# Tuning a nanobody against a DUF488 domain-containing protein

A glutamate sits in a loop of our target, a DUF488 domain-containing protein, just after a histidine, a valine and a proline. Its carboxylate offers a binder both a negative charge and a place to donate hydrogen bonds.

The target sequence: MKLFTIGFTKKSADEFFPALIAGSVRRVIDVRLNNTSQLAGFSKKDDLRYFLKAIASIEYTHVPELAPTQEILDAYKKKAMDWPAYETAFRKLLEERKAAGSLDREIFEDACLLCSEEKPEHCHRRIAAEYLHEQWGDIEIVHL

The starting binder, a 112-residue nanobody: EVQLVESGGGLVQAGGSLRLSCVASGIKSSSKSMAWYRQPPGNERDWVATISKHGTQGADSVKGRFTVSRDNAKNTLYLQMNSLEPEDTATYYCWDRYGDIWGQGTLVTVSS

This is the structural model for those sequences.
Amino acid sequence: MKLFTIGFTKKSADEFFPALIAGSVRRVIDVRLNNTSQLAGFSKKDDLRYFLKAIASIEYTHVPELAPTQEILDAYKKKAMDWPAYETAFRKLLEERKAAGSLDREIFEDACLLCSEEKPEHCHRRIAAEYLHEQWGDIEIVHL
Amino acid sequence: EVQLVESGGGLVQAGGSLRLSCVASGIKSSSKSMAWYRQPPGNERDWVATISKHGTQGADSVKGRFTVSRDNAKNTLYLQMNSLEPEDTATYYCWDRYGDIWGQGTLVTVSS
């Protein structure tokens, strides 16, 4: 199956929503720890859910089981942890949680993981996608 | 119409325990994914724990202290909270993930 990822930083609405439509995304899976913050004009949970449905007939769900802890996020923001350390810590967190075993695989079909970062290289959405591929197999990861 | 009603909140001393209940009414499936969230005063709503047909998952901040469970015959979700700390003070909400249905919340206050 294809699993997409997307970030909303430095994307206007007329870039963000068409990218999802072009990918034939059925569901956006929000993997942010906190999805109520307004970082872009369309990224607050209630607004994002509405826009996804109204513009593209795309479903929205929050999956905090694939989010880092506040401690990991804070350590990275304070530069107490560099990216290799963050990636190691977050991969370990997902393994210790056994997060894939607690999730319905079906909601990830034609889905797109959402976080804030512009690029996937230094974003937990990439790590989460790779983790799900390792656990479930047969996933083609496509970064939008 | 599906409704979620939380109960069991109250004032408790640090180190104490409470059990919260969430009763679902209306049409529902026992295999649904449900969760507890909490909103500390002046803060945003935080995930606490999830239960589904695949098992349970809890936030690291409450792991070992809080246990989510359910009684499908009673259409009731539970949160057993042990070793409560002042930081656990919040309004606790029940959530049906796929229906995106929230309860009204129940206030838990943990005093030192």

Every structure and outcome here is a computed view of the interface, with no lab measurement behind it. Numbering runs sequentially along each chain rather than following an antibody scheme.

That glutamate is E65, and the binder's W47, T50, Q57 and R97 all start out touching it. The target has an R97 too, so watch which chain is meant. Each mutant is made from, and compared with, the best design so far: the incumbent.

## R97L

Versus the incumbent, the R97L mutant is probably a far weaker binder. The binder's R97, in CDR3, forms a salt bridge with the target's E65, hydrogen-bonds to the backbone of H62 and rests against T61. Leucine can supply neither polar interaction, which may be why the mutant has no reliable modelled placement.

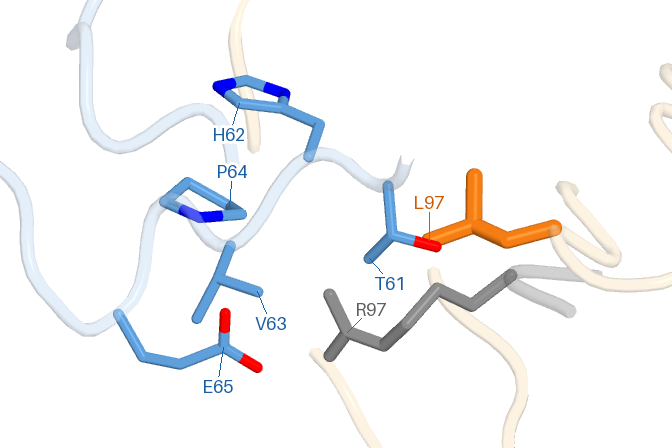
R97L laid onto the earlier pose, with the old side chain gray, the new one orange and target residues T61 through E65 blue. Throughout, dashed lines are the polar contacts of just the one model drawn; the discussion ignores those that don't recur across predictions.

## W95S

According to the prediction, W95S makes the binder about as good at holding the target as before. The CDR3 tryptophan lies against the target's H62, while serine finds no lasting partner.

Elsewhere, the binder's Y37 loses its hydrogen bond to H62, and its E44 gives up some contact with N34 and S37. New links form from binder to target: S33 to D104, E44 to K45 and D60 to R97. These may offset the losses. The incumbent stays.

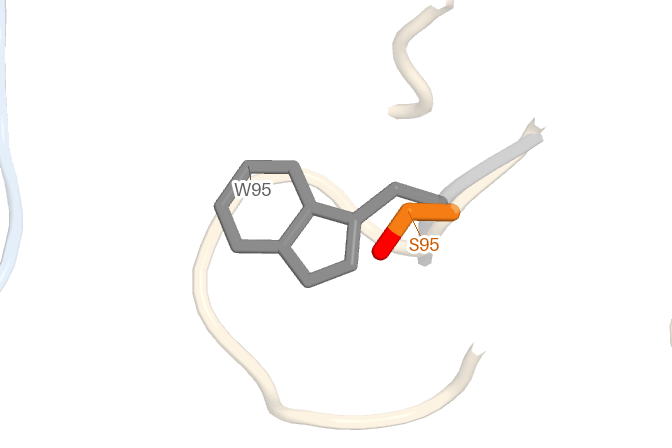
W95S, with the old binder laid onto the new pose and no target residue near enough to draw.

## K53Y

With K53Y, the binder is expected to bind worse. This CDR2 lysine only grazes the target's D104, yet the tyrosine mutant cannot be docked with confidence. Losing a positive charge near an aspartate could matter, but so faint a contact does not really explain the result.

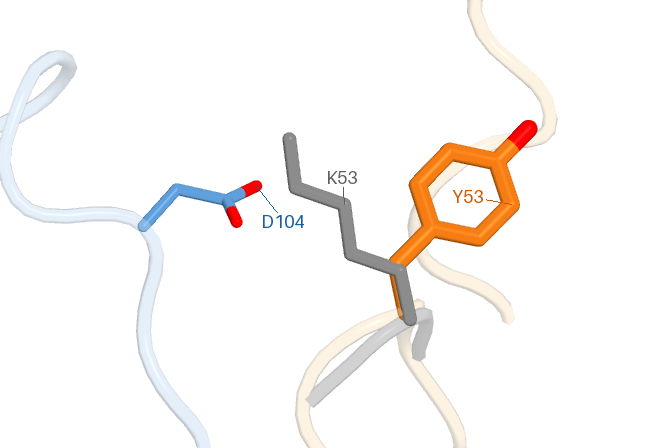
K53Y beside the target's D104.

## R97H

Relative to the incumbent, R97H greatly weakens the predicted association. No dependable pose emerges. Histidine can donate a hydrogen bond, but it is shorter than arginine and mostly neutral, so it probably cannot bridge the target's E65 and H62 backbone.

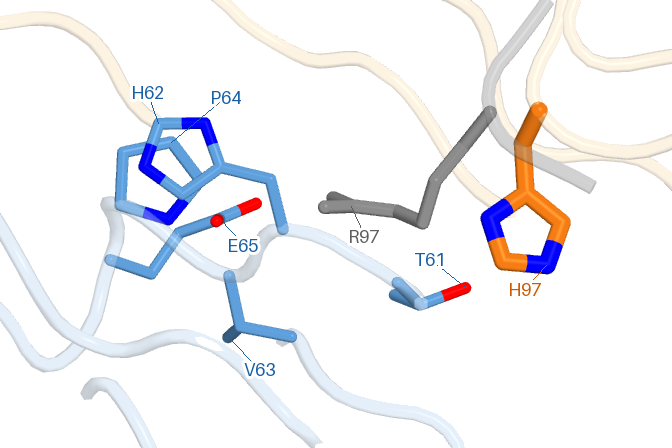
R97H laid onto the earlier pose, near target residues T61 through E65.

## T50N

The T50N mutant is probably a weaker binder than the incumbent. T50, in CDR2, nestles against the target's E65 and hydrogen-bonds to it. Asparagine is also polar, but leaves the binding pose uncertain. Perhaps its longer amide fits poorly where a compact hydroxyl sits.

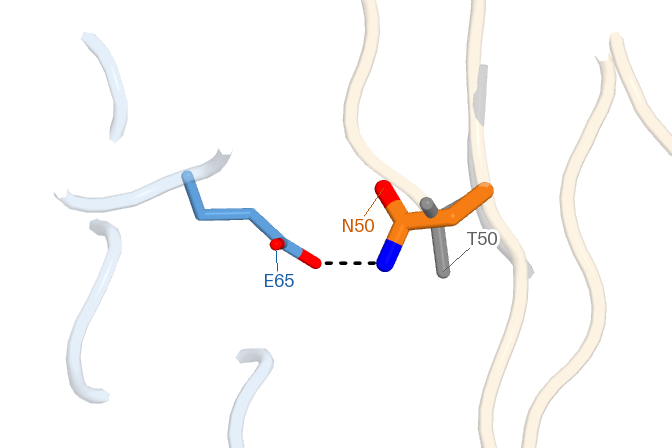
T50N beside the target's E65.

## R97K

By the prediction, R97K makes the binder much worse at holding the target. Lysine keeps the positive charge, yet the complex has no trustworthy arrangement. Charge alone seems insufficient: arginine's flat guanidinium can donate hydrogen bonds across a wider span, plausibly serving the target's E65 and H62 backbone together.

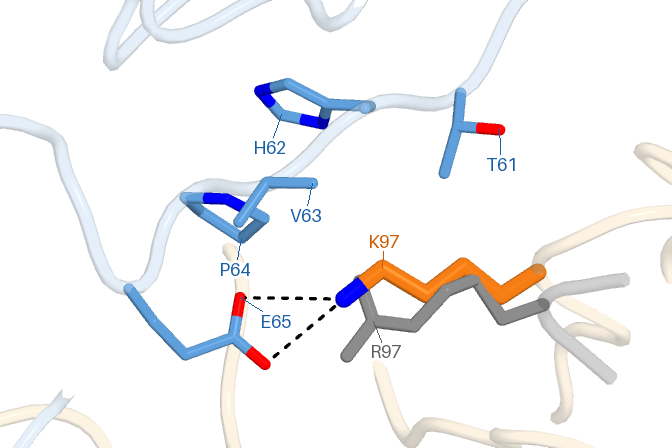
R97K with target residues T61 through E65.

## T50H

If T50H is made, the binder is predicted to bind far worse. A ring replaces the small hydroxyl-bearing side chain next to the target's E65, and no convincing pose remains. As with asparagine, crowding is a reasonable guess.

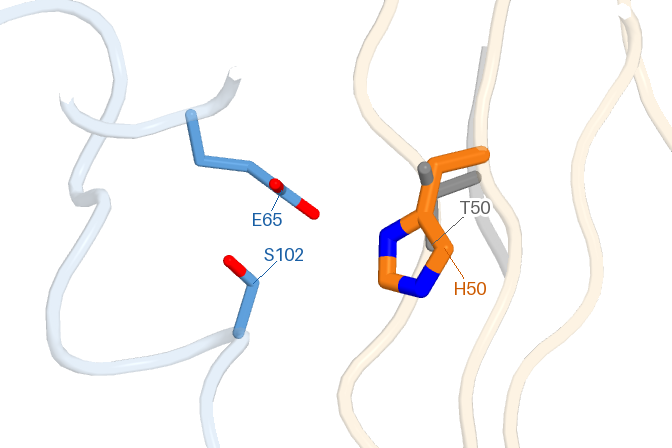
T50H near the target's E65 and S102.

## R97E and Y98V

Together, R97E and Y98V sharply weaken the modelled association, leaving no settled pose. The first change puts a negative charge by the target's E65. The second removes a CDR3 tyrosine that hydrogen-bonds to the target's D104 and leans on I107. The earlier substitutions suggest that losing arginine could suffice, so valine's share is unknown.

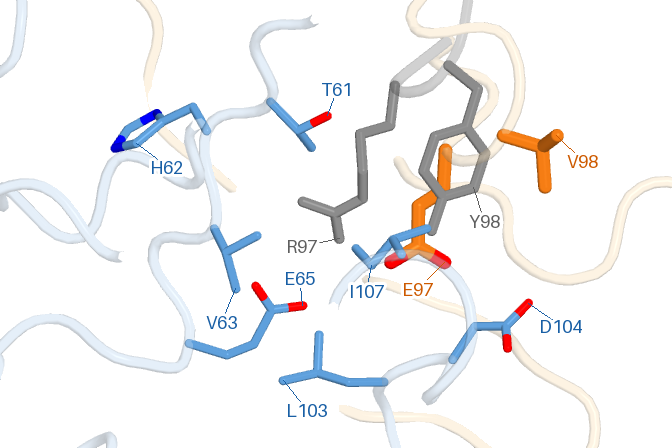
R97E and Y98V among target residues including H62, E65, D104 and I107.

## S52M and Y98G

The mutant with S52M and Y98G is probably much weaker than the incumbent. Methionine cannot reproduce the hydrogen bond from CDR2's S52 to the target's S102 backbone, and glycine offers no side chain to D104 or I107. The pose becomes unreliable, and either change could be responsible.

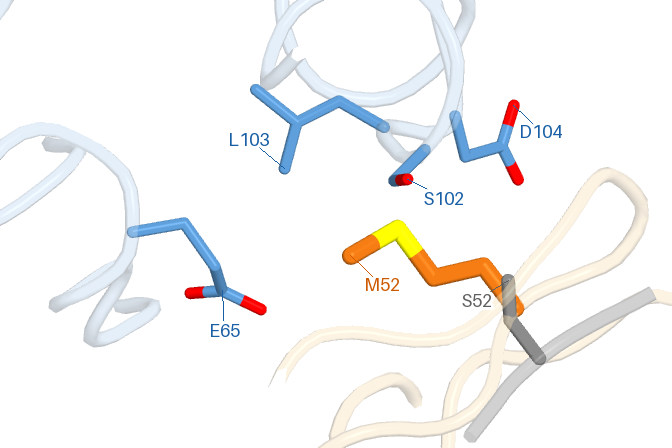
S52M near the target's E65, S102, L103 and D104.

## R97F and Y98W

The prediction has R97F with Y98W making the binder far worse at holding the target. Position 98 stays aromatic, but phenylalanine at 97 has no charge or side-chain donor for the target's E65 and H62. With no credible pose and the arginine gone, we learn little about tryptophan itself.

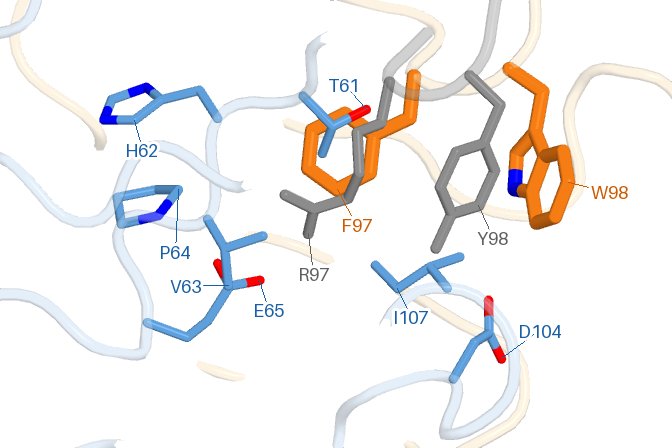
R97F and Y98W laid onto the earlier pose, near target residues including H62, E65, D104 and I107.

## D100R

With D100R, the binder is expected to bind far worse. D100, in CDR3, forms salt bridges with the target's K45 and R49. Arginine brings a positive charge to that positive patch, and repulsion likely explains why the mutant lacks a clear docking position.

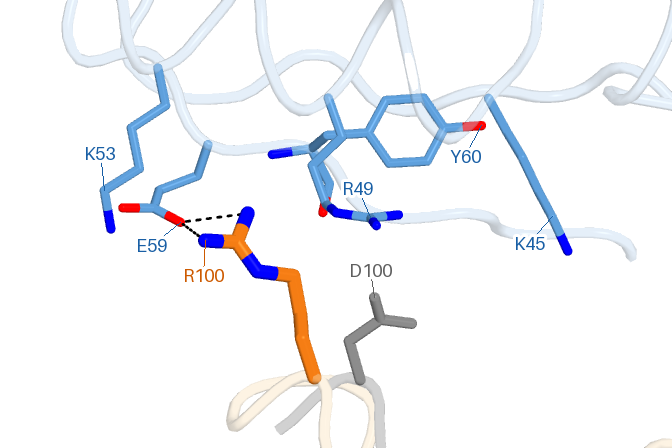
D100R with the target's K45, R49, K53, E59 and Y60.

## T50S and Y98W

Relative to the incumbent, T50S with Y98W strengthens the predicted association. Serine keeps the hydrogen bond to the target's E65 with less bulk. Tryptophan gives up tyrosine's hydrogen bond to D104 but spreads across the target's R27, E106 and I107. Meanwhile, the binder's R97 slips off T61, and its E44 loses some contact with N34 and S37.

The broader ring may help, though neither change is tested alone. Both carry forward into the new incumbent.

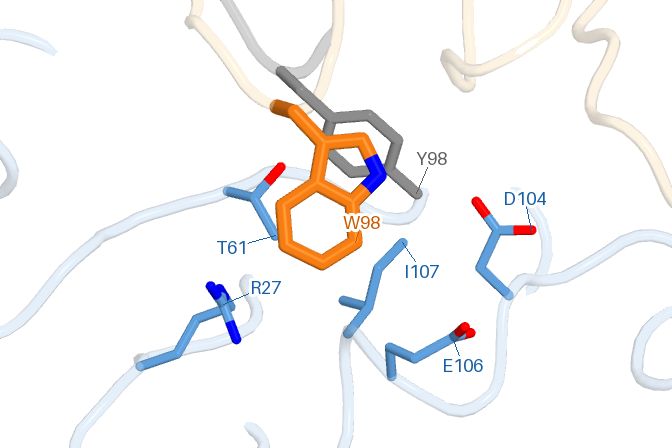
Y98W with the target's R27, T61, D104, E106 and I107.

## S50R

Versus the new incumbent, the S50R mutant is probably a far weaker binder. Arginine might seem a natural partner for the target's E65, but serine's hydrogen bond gives way to an uncertain pose. Every larger side chain tried here fares worse, suggesting that space matters more than charge.

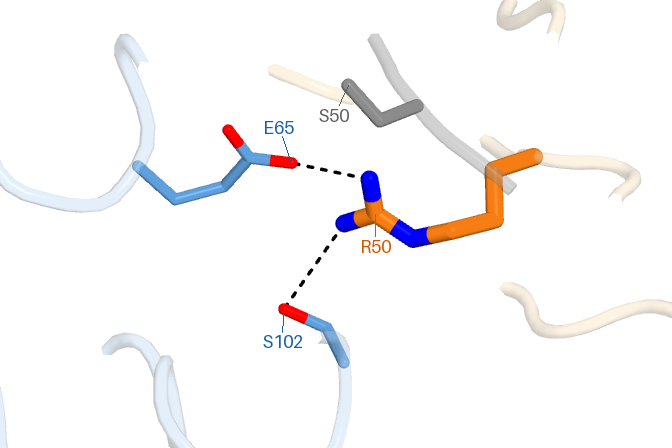
S50R near the target's E65 and S102.

## W98Q

According to the prediction, W98Q makes the binder worse at holding the target. Tryptophan covers the target's R27, E106 and I107, whereas glutamine keeps no consistent contact. This patch appears to reward a broad ring over a flexible amide, and W98 stays.

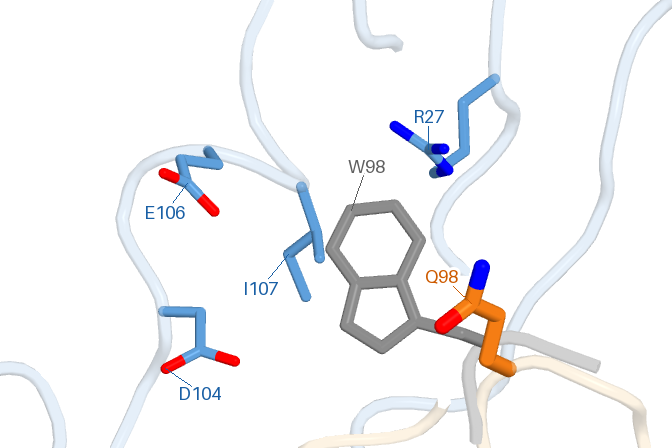
W98Q with the target's R27, D104, E106 and I107.

## Q57S

If Q57S is made, the binder is predicted to bind better. In CDR2, glutamine lies against the target's E65 and R97 and hydrogen-bonds to that arginine's backbone. Serine keeps only the hydrogen bond.

The binder's W47 now reaches the target's R97, and its S33 hydrogen-bonds to D104 and the S102 backbone. Its S52 and H54 lose earlier contacts with that same loop. The smaller side chain may let the surfaces settle together differently, and Q57S carries forward.

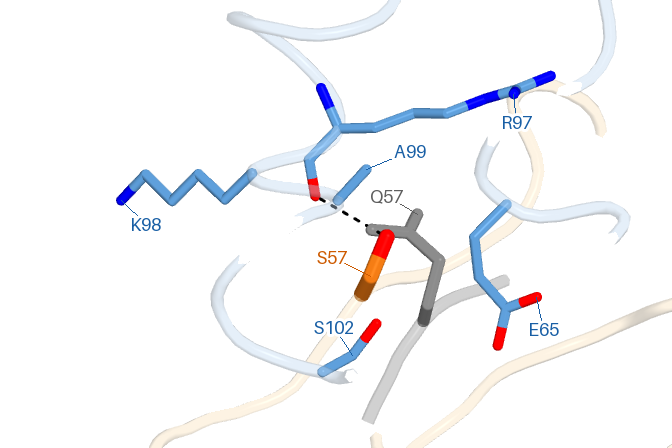
Q57S with the target's E65, R97, K98, A99 and S102.

## The resulting design

The best design combines T50S, Q57S and Y98W. It is predicted to bind far better than the start, with moderate confidence in the modelled interface.

Its sequence: EVQLVESGGGLVQAGGSLRLSCVASGIKSSSKSMAWYRQPPGNERDWVASISKHGTSGADSVKGRFTVSRDNAKNTLYLQMNSLEPEDTATYYCWDRWGDIWGQGTLVTVSS

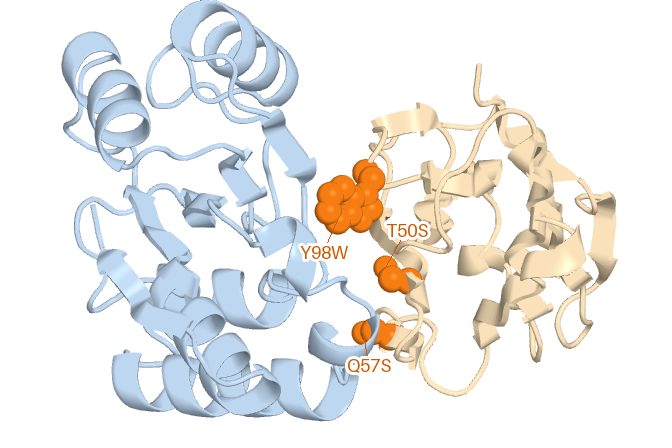
The final complex, with the target pale blue, the binder pale orange and the changed side chains as orange spheres.

## What this target wants

The predictions favor arginine at binder position 97, joining the target's E65 and H62 backbone, and a small hydroxyl at 50, also serving E65. They favor a large aromatic at 98 against I107 and its neighbors, aspartate at 100 facing R49, and serine at 57 by the target's R97 backbone.

Around these, the binder's W47 covers P64 and E65, while its S33, S52, H54 and G55 engage the target's stretch from G101 to D104. W95 appears dispensable.

The predictions argue against replacing the binder's R97, even with lysine, and against bulk at 50, tyrosine at 53, glutamine at 98 or a positive charge at 100.